Engineer: The target is a 2'-5' RNA ligase from Hymenobacter, possibly one domain of it: MNLYLVALLPPEPIRSEVWALKQEVHQRTGSRNAISLPAHITLVPPLRQPPAFDAAAAAALRAFAATQSACAIGLENFAWFQRRTLYVHVSRPAAVQELHNALYQWCATRLPVVPAPTRPFVPHVTLATRDLPPDMTAALHAEFQRRTYIASAIWHELVLFRHDGRNWQPRETLHLPFGIPTPE

The starting binder is a nanobody, with both chains numbered sequentially and no antibody scheme applied: QVQLVESGGGLVQAGGSLRLSCAASGRTDSIRFMGWFRQAPGKEREFVAVVDWDTGITDYAHSVKGRFTISRDNAKNTVYLQMNSLKPEDTAVYYCAVKLKGSLNNDFDYWGQGTQVTVSS

Predicted complex (target, then binder):
């Protein structure tokens, strides 16, 4: 059994900039859950499946990606879920919301083992989560409330990640088209 | 369904500037991306710049980032490419292109006729 996750990843320089923020919080707090993955927006949260899911998911997602467009996404400052999860706020969520909805509609017919979402989708880029020491959250909240981070880009990397009990690894990196010139 | 008309090309000395325009007409309520590509003689067409029509968020080829700026005027259904610090290697035919919402194509759906930009040293 492996864990699988589907995510949308930012281009550079956002990828490196957000990674640096993840590393800063890790170094200051010891929290390590968020540094197990690069900067990303989660579309399908961790799903436990047998190894046979690997090839089926890769094929289904490859076909899905060919029908979708890259997402224009704005990032703006920081926020918290329930004082436990620190994240970069997505200020322009419409395109990634549409991608998320299309993905689950696709999975309903092409990869039905993926369960329907159980809560509303709130796109975000996690910097630290559940293993953040409780005695450090008030200071981090006060600091990050005053900090600024503003970036926007078109994101085009849809990634199937697999966790084999040790590490998250990209199993399939899929490119969402937005204007790749026709060869020749 | 969408017609594209480029303008603003011409001859300019290295270090100079040009501004390209592209006006869209027809079914413009379905535009997802609008952008610019270029093709030099004997080379493949390459991406230059794109704007997401709804959000105004932009992207650029590495070779033009910092020198070129794409912008849009939604009221006129027009996209612009401001080209500064022009180099001889920017010499090409510049094409405006549109990608529609829901397109099943990996490429852009509609293309303009192209406008020549020539940068002399």
């Amino acid at each position: 059994m492996n864990l699988y996750l589907v995510a949308l990843l930012p281009p550079e320089p956002i990828r490196s900039e957000v990674w640096a923020l993840k590393q800063e919080v890790h170094q200051r707090t010891g929290s390590r859950n968020a540094i197990s993955l690069p900067a990303h927006i989660t579309l399908v949260p961790p799903l436990r499946q047998p190894p046979a899911f690997d090839a089926a998911a890769a094929a289904a997602l490859r076909a899905f990606a060919a029908t979708q467009s890259a997402c224009a996404i704005g990032l703006e400052n920081f926020a918290w879920f329930q004082r436990r999860t620190l994240y970069v706020h997505v200020s322009r969520p419409a395109a990634v919301q549409e991608l998320h909805n299309a993905l689950y509609q696709w999975c309903a017919t092409r990869l039905p083992v993926v369960p329907a979402p159980t809560r509303p989708f709130v796109p975000h880029v996690t910097l630290a989560t559940r293993d953040l020491p409780p005695d450090m959250t008030a200071a981090l909240h006060a600091e990050f409330q005053r900090r600024t981070y503003i970036a926007s880009a078109i994101w085009h990397e849809l990634v199937l990640f697999r966790h084999d009990g040790r590490n998250w690894q990209p199993r399939e990196t899929l490119h969402l088209p937005f204007g790749i010139p026709t060869p020749e | 369904q969408v017609q594209l008309v480029e303008s603003g090309g011409g001859l300019v000395q290295a270090g100079g500037s040009l501004r390209l325009s592209c006006a869209a007409s027809g079914r413009t309520d379905s535009i997802r991306f609008m952008g610019w590509f270029r093709q030099a003689p004997g080379k493949e067409r390459e991406f230059v710049a794109v704007v997401d029509w709804d959000t105004g968020i932009t992207d650029y080829a590495h070779s033009v980032k910092g020198r070129f700026t794409i912008s849009r005027d939604n009221a006129k259904n027009t996209v612009y490419l401001q080209m500064n610090s022009l180099k001889p290697e920017d010499t090409a035919v510049y094409y405006c292109a549109v990608k529609l919402k829901g397109s099943l194509n990996n490429d852009f759906d509609y293309w303009g006729q192209g406008t020549q930009v020539t940068v002399s040293s």

Where do they meet?

Analyst: Every structure and outcome here comes from computation, with nothing measured. The nanobody covers the target strands carrying A72, I73 and S152 to I154, along with the C-terminal stretch from F178 to T182. Binder residues F33, F47, V50 and F108 gather around target F178, while CDR2 lies against the strands. Each mutant is compared with the parent, meaning the best design so far.

Engineer: If the parent acquires D52V, which way does binding move?

Analyst: Sharply downward, the prediction says. In CDR2, D52 rests against target A72, and with valine there the nanobody has no reliable placement. A hydrophobic residue might seem a natural partner for alanine, but the aspartate's polarity or shape apparently matters more.

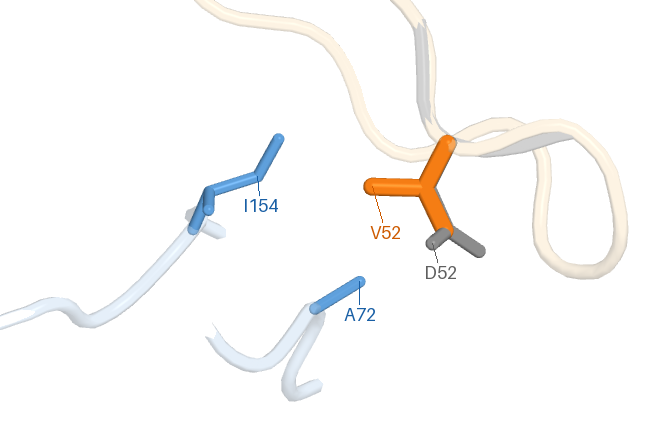
D52V is laid onto the parent's pose, with the old side chain gray, the new one orange and target A72 and I154 blue. Only one of the repeated predictions is pictured each time, with dashes for its possible hydrogen bonds; the text goes by what most predictions agree on, which may be fewer bonds.

Engineer: Would D59S tighten or loosen the grip on the target?

Analyst: It is predicted to loosen it greatly. D59, also in CDR2, lies against target I154, and the mutant finds no convincing binding position. Serine is shorter and uncharged, so it may lack the reach or charge this spot needs.

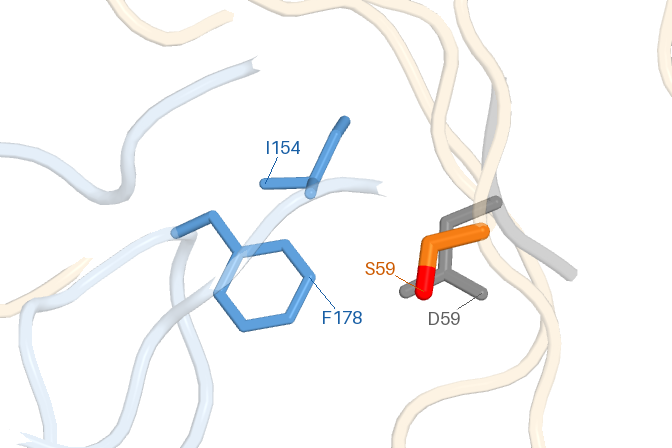
D59S is shown beside target I154 and F178.

Engineer: Should M34I count as an upgrade or a downgrade?

Analyst: It is essentially a lateral move in the model. Neither methionine nor isoleucine at this CDR1 position keeps in contact with the target, which probably explains the indifference. The parent keeps M34.

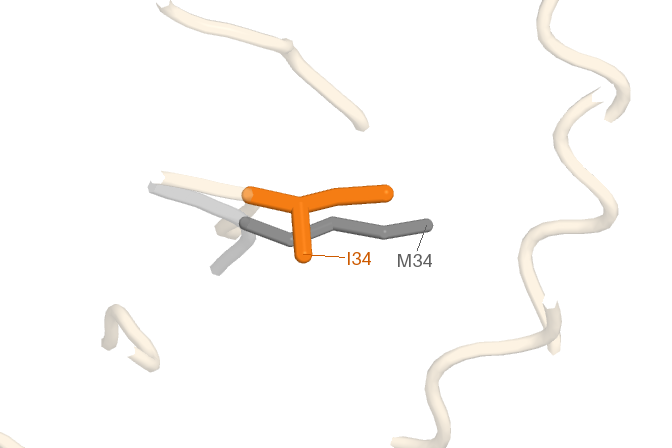
M34I is shown with no target residue close enough to draw.

Engineer: Suppose the parent takes on D52E. Where does binding go?

Analyst: Downward in the prediction, though less steeply than with valine. The contact with target A72 gives way to an uncertain placement. Glutamate keeps the charge but adds a carbon, suggesting that charge alone is insufficient and aspartate's length counts too.

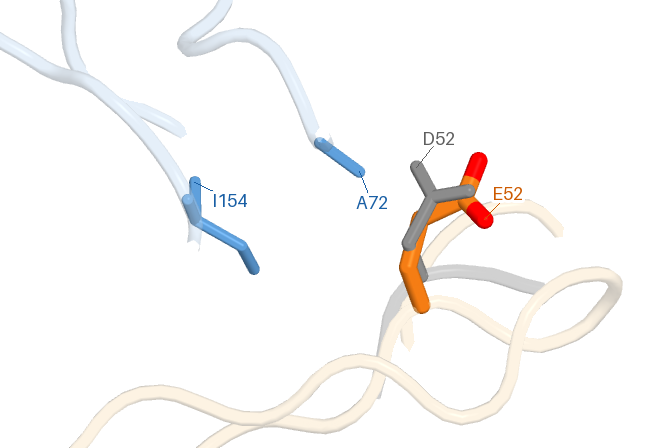
D52E is shown with target A72 and I154.

Engineer: Do K99V and N106I together tighten or loosen the grip?

Analyst: The computed grip is far looser. Both sit in CDR3, where K99 grazes target S69 and F178, and N106 brushes target A66, P177 and I180. With two branched hydrophobic residues replacing these polar ones, no dependable complex emerges. Either mutation could be responsible.

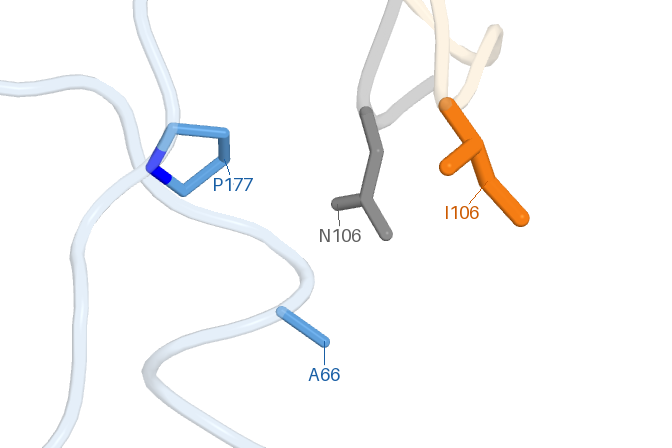
N106I is overlaid on the parent's pose near target A66 and P177.

Engineer: Is F33H a step up or a step down?

Analyst: A large predicted step down. F33 in CDR1 presses against target I154 and F178, whereas the histidine mutant cannot be placed with confidence. A smaller, more polar ring is probably a poor partner for those two hydrophobic side chains.

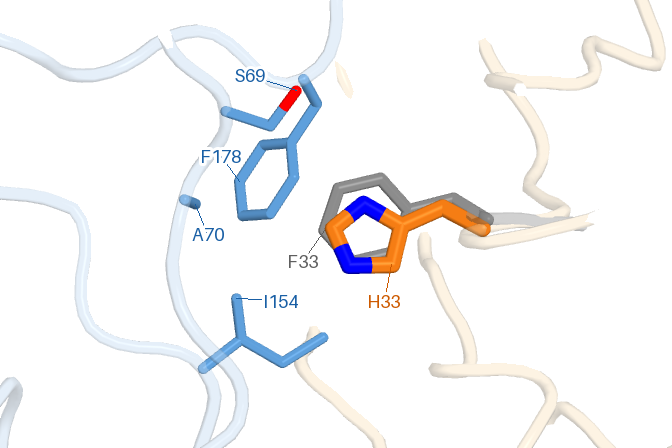
F33H is shown among target S69, A70, I154 and F178.

Engineer: Which direction would binding take with V50F?

Analyst: Far downward, by the model. V50 in CDR2 is part of the cluster around target F178, and the mutant has no settled pose. Phenylalanine is still hydrophobic, so the likely trouble is bulk, with its ring taking space that the target's ring needs.

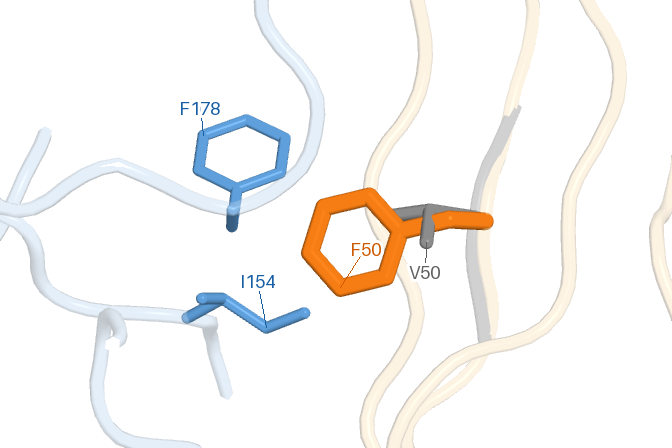
V50F is laid onto the parent's pose beside target I154 and F178.

Engineer: Would F33L with D107Y strengthen or weaken the hold?

Analyst: The expected hold is much weaker. In the parent, F33 meets target I154 and F178, while D107 in CDR3 touches target P181 and hydrogen-bonds to T182, including its backbone. The mutant yields no trustworthy arrangement, so the contacts cannot say which change does the harm.

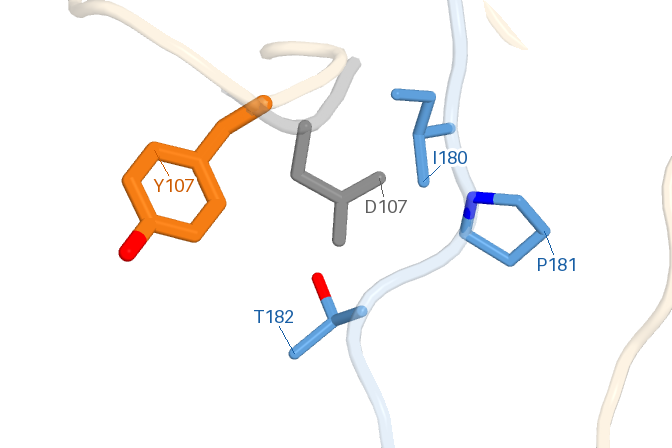
D107Y is overlaid on the parent's pose with target I180, P181 and T182.

Engineer: Is K99W a downgrade from the parent or an upgrade?

Analyst: A severe downgrade, as predicted. K99 only skims target S69 and F178, yet tryptophan leaves the nanobody without a clear docking position. A slim, flexible, charged chain may suit this spot in a way that a rigid double ring cannot. Light contact does not guarantee spare room.

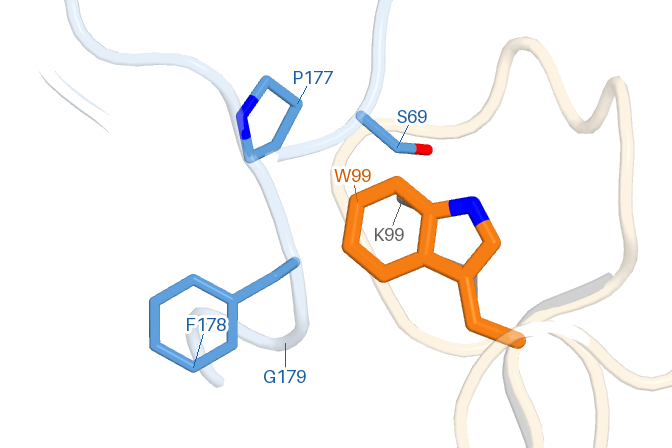
K99W is laid onto the parent's pose near target S69, P177, F178 and G179.

Engineer: If the parent acquires L104K and N105T, how does binding move?

Analyst: Upward in the prediction, and this mutant becomes the parent. The two CDR3 residues do little directly: L104 brushes target A66 and T67, K104 brushes only T67, and position 105 has no lasting contact either way. However, neighboring N106 gains a hydrogen bond to the backbone of target A66 and a backbone-to-backbone bond with target G179. The pair may help the loop settle, though neither mutation can be credited alone.

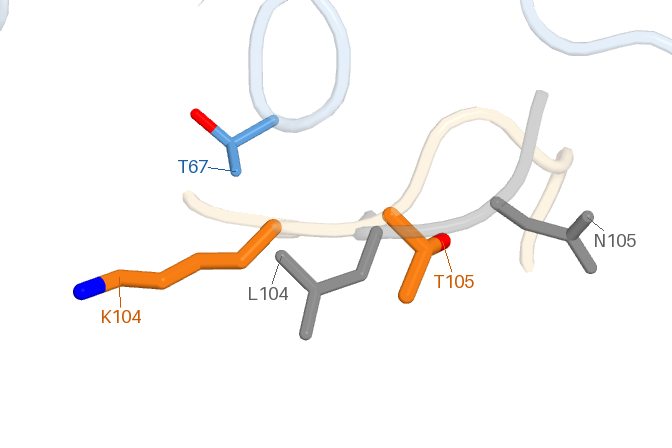
L104K and N105T are shown with target T67.

Engineer: Would D52V with N106P tighten or loosen this parent's grip?

Analyst: Loosen it greatly, the model suggests, with no reliable pose remaining. In the parent, D52 meets target A72, and N106 bonds to target A66 and G179 while resting on P177. Proline lacks both the side-chain amide and the backbone NH, which could disrupt those bonds. But D52V is damaging alone in the starting design, so proline's share is unclear.

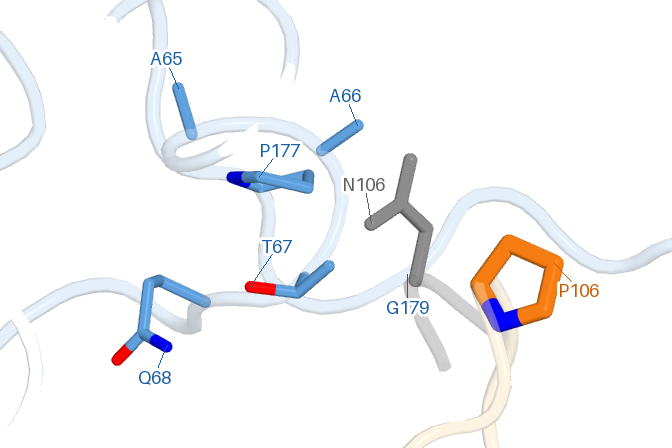
N106P is overlaid on the parent's pose beside target A65 to Q68, P177 and G179.

Engineer: Should F33Y be considered an upgrade or a downgrade?

Analyst: A predicted downgrade. Tyrosine keeps the contact with target F178 and adds a hydrogen bond to the backbone of target A70. Meanwhile, binder R32 loses its own bond to that backbone and forms a salt bridge with target E98, and binder T55 loses a backbone hydrogen bond to target R92. The added hydroxyl seems to displace an existing partner, making for a poor trade.

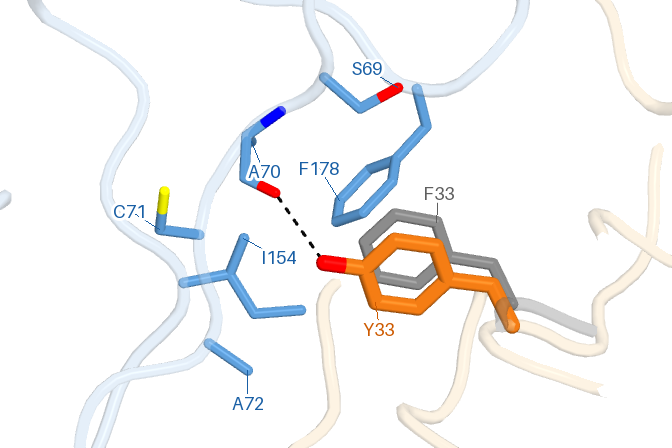
F33Y is shown with target S69 to A72, I154 and F178.

Engineer: Where would binding go with D52V and D107Y together?

Analyst: Steeply down in the computation. The parent has D52 against target A72 and D107 hydrogen-bonded to target T182, while the mutant has no convincing placement. Since D52V could account for that by itself, this says little about tyrosine at 107.

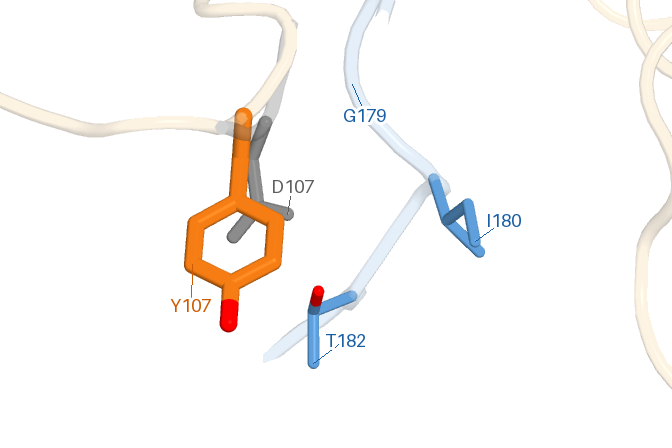
D107Y is laid onto the parent's pose near target G179, I180 and T182.

Engineer: Does D107L tighten or loosen the grip?

Analyst: It is predicted to tighten it greatly, and the mutant becomes the parent. The aspartate's hydrogen bond to target T182 is exchanged for leucine packing along G179, I180 and P181. Binder F37 also reaches target F178, binder R45 meets target I180, and binder N106 bonds to the backbone of target Q68, although binder F108 stops packing against G179. This stretch of target is largely nonpolar, so covering it with leucine plausibly pays better than holding a charge beside it.

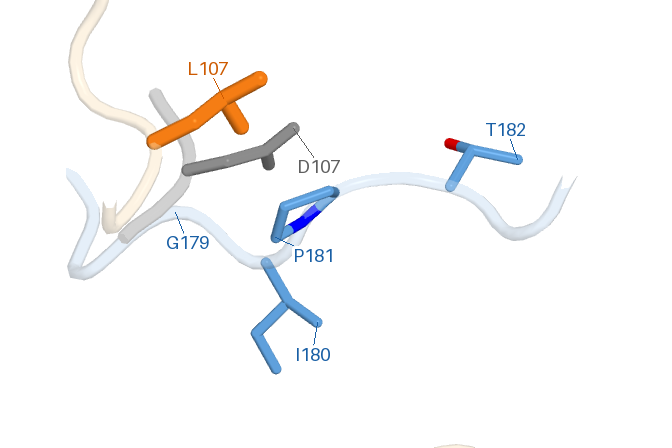
D107L is shown alongside target G179, I180, P181 and T182.

Engineer: On this parent, is D59S a step up or down?

Analyst: A large step down in predicted binding. Here D59 touches target I154 and F178 and hydrogen-bonds to H156, while serine retains only I154. Binder F37 shifts from target F178 to P181, binder R45 leaves target I180, and binder N106 loses its bond to target Q68. Serine fares badly in both backgrounds, suggesting that aspartate helps hold the wider interface in position.

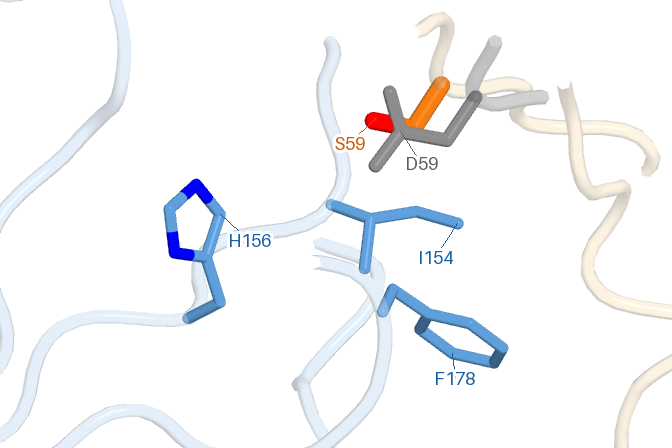
D59S is shown with target I154, H156 and F178.

Engineer: If the parent picks up F33M and K99T, which way does binding move?

Analyst: Far downward, by prediction. Methionine keeps the phenylalanine's contact with target F178 and adds I154, but threonine loses the lysine's contact with target S69, and binder F37 comes away from F178. The missing ring, the shorter uncharged residue at 99, or both may be to blame.

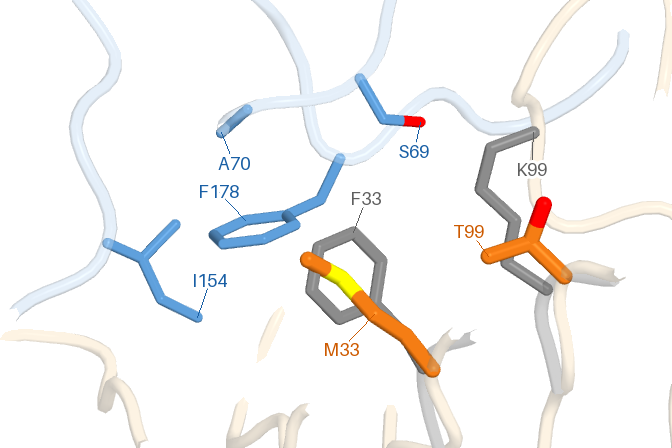
F33M and K99T are shown near target S69, A70, I154 and F178.

Engineer: Would F33L with N106F strengthen or weaken the hold?

Analyst: The modelled hold is much weaker, with no dependable pose. In the parent, F33 rests on target F178, and N106 bonds to the backbones of target A65, Q68 and G179 while touching P177. A phenylalanine side chain cannot replace the amide's hydrogen bonds, and leucine removes a ring beside F178. Both are plausible costs, but they cannot be separated.

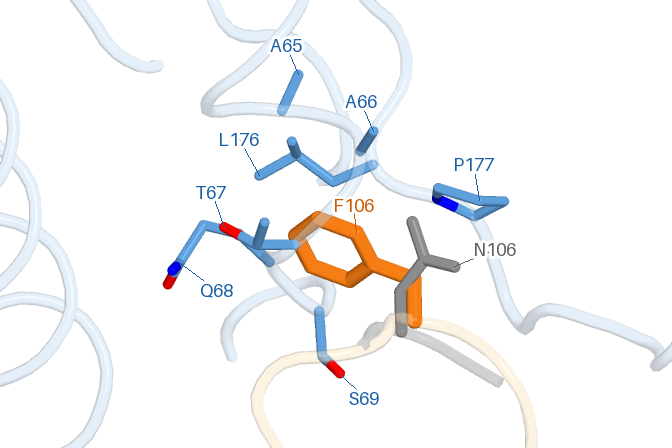
N106F is overlaid on the parent's pose with target A65 to S69, L176 and P177.

Engineer: Which design comes out best overall?

Analyst: The one carrying L104K, N105T and D107L, which has a confidently modelled interface and far better predicted binding than the start: QVQLVESGGGLVQAGGSLRLSCAASGRTDSIRFMGWFRQAPGKEREFVAVVDWDTGITDYAHSVKGRFTISRDNAKNTVYLQMNSLKPEDTAVYYCAVKLKGSKTNLFDYWGQGTQVTVSS

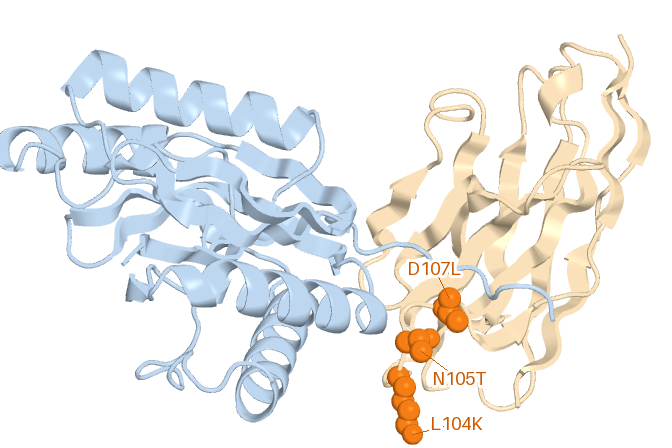
The whole final complex shows the target in pale blue and the binder in pale orange, with side chains that differ from the start as orange spheres.

Engineer: What does this target want from a binder?

Analyst: The predictions favor a hydrophobic cradle for its C-terminal loop. Binder F33, F37, F47, V50 and F108 surround target F178, while L107 and framework residues F37, R45 and W111 cover the stretch around target I180. Leucine at 107 gives the clearest single gain. Phenylalanine is preferred to more polar rings at 33, and compact valine to phenylalanine at 50.

Around that core, they favor keeping I57 across the target strands and short aspartates at 52 and 59, the latter bonding to target H156. Binder R32 and N106 supply hydrogen bonds to the target's backbone, although R32 is never mutated and N106 never alone. K104 and T105 are favored as a pair, probably for their effect on CDR3.

The predictions argue against bulky rings at binder positions 50 and 99, against valine or a longer acid at 52, against trimming 59 to serine, and against adding a hydrogen bond that competes with one already in place.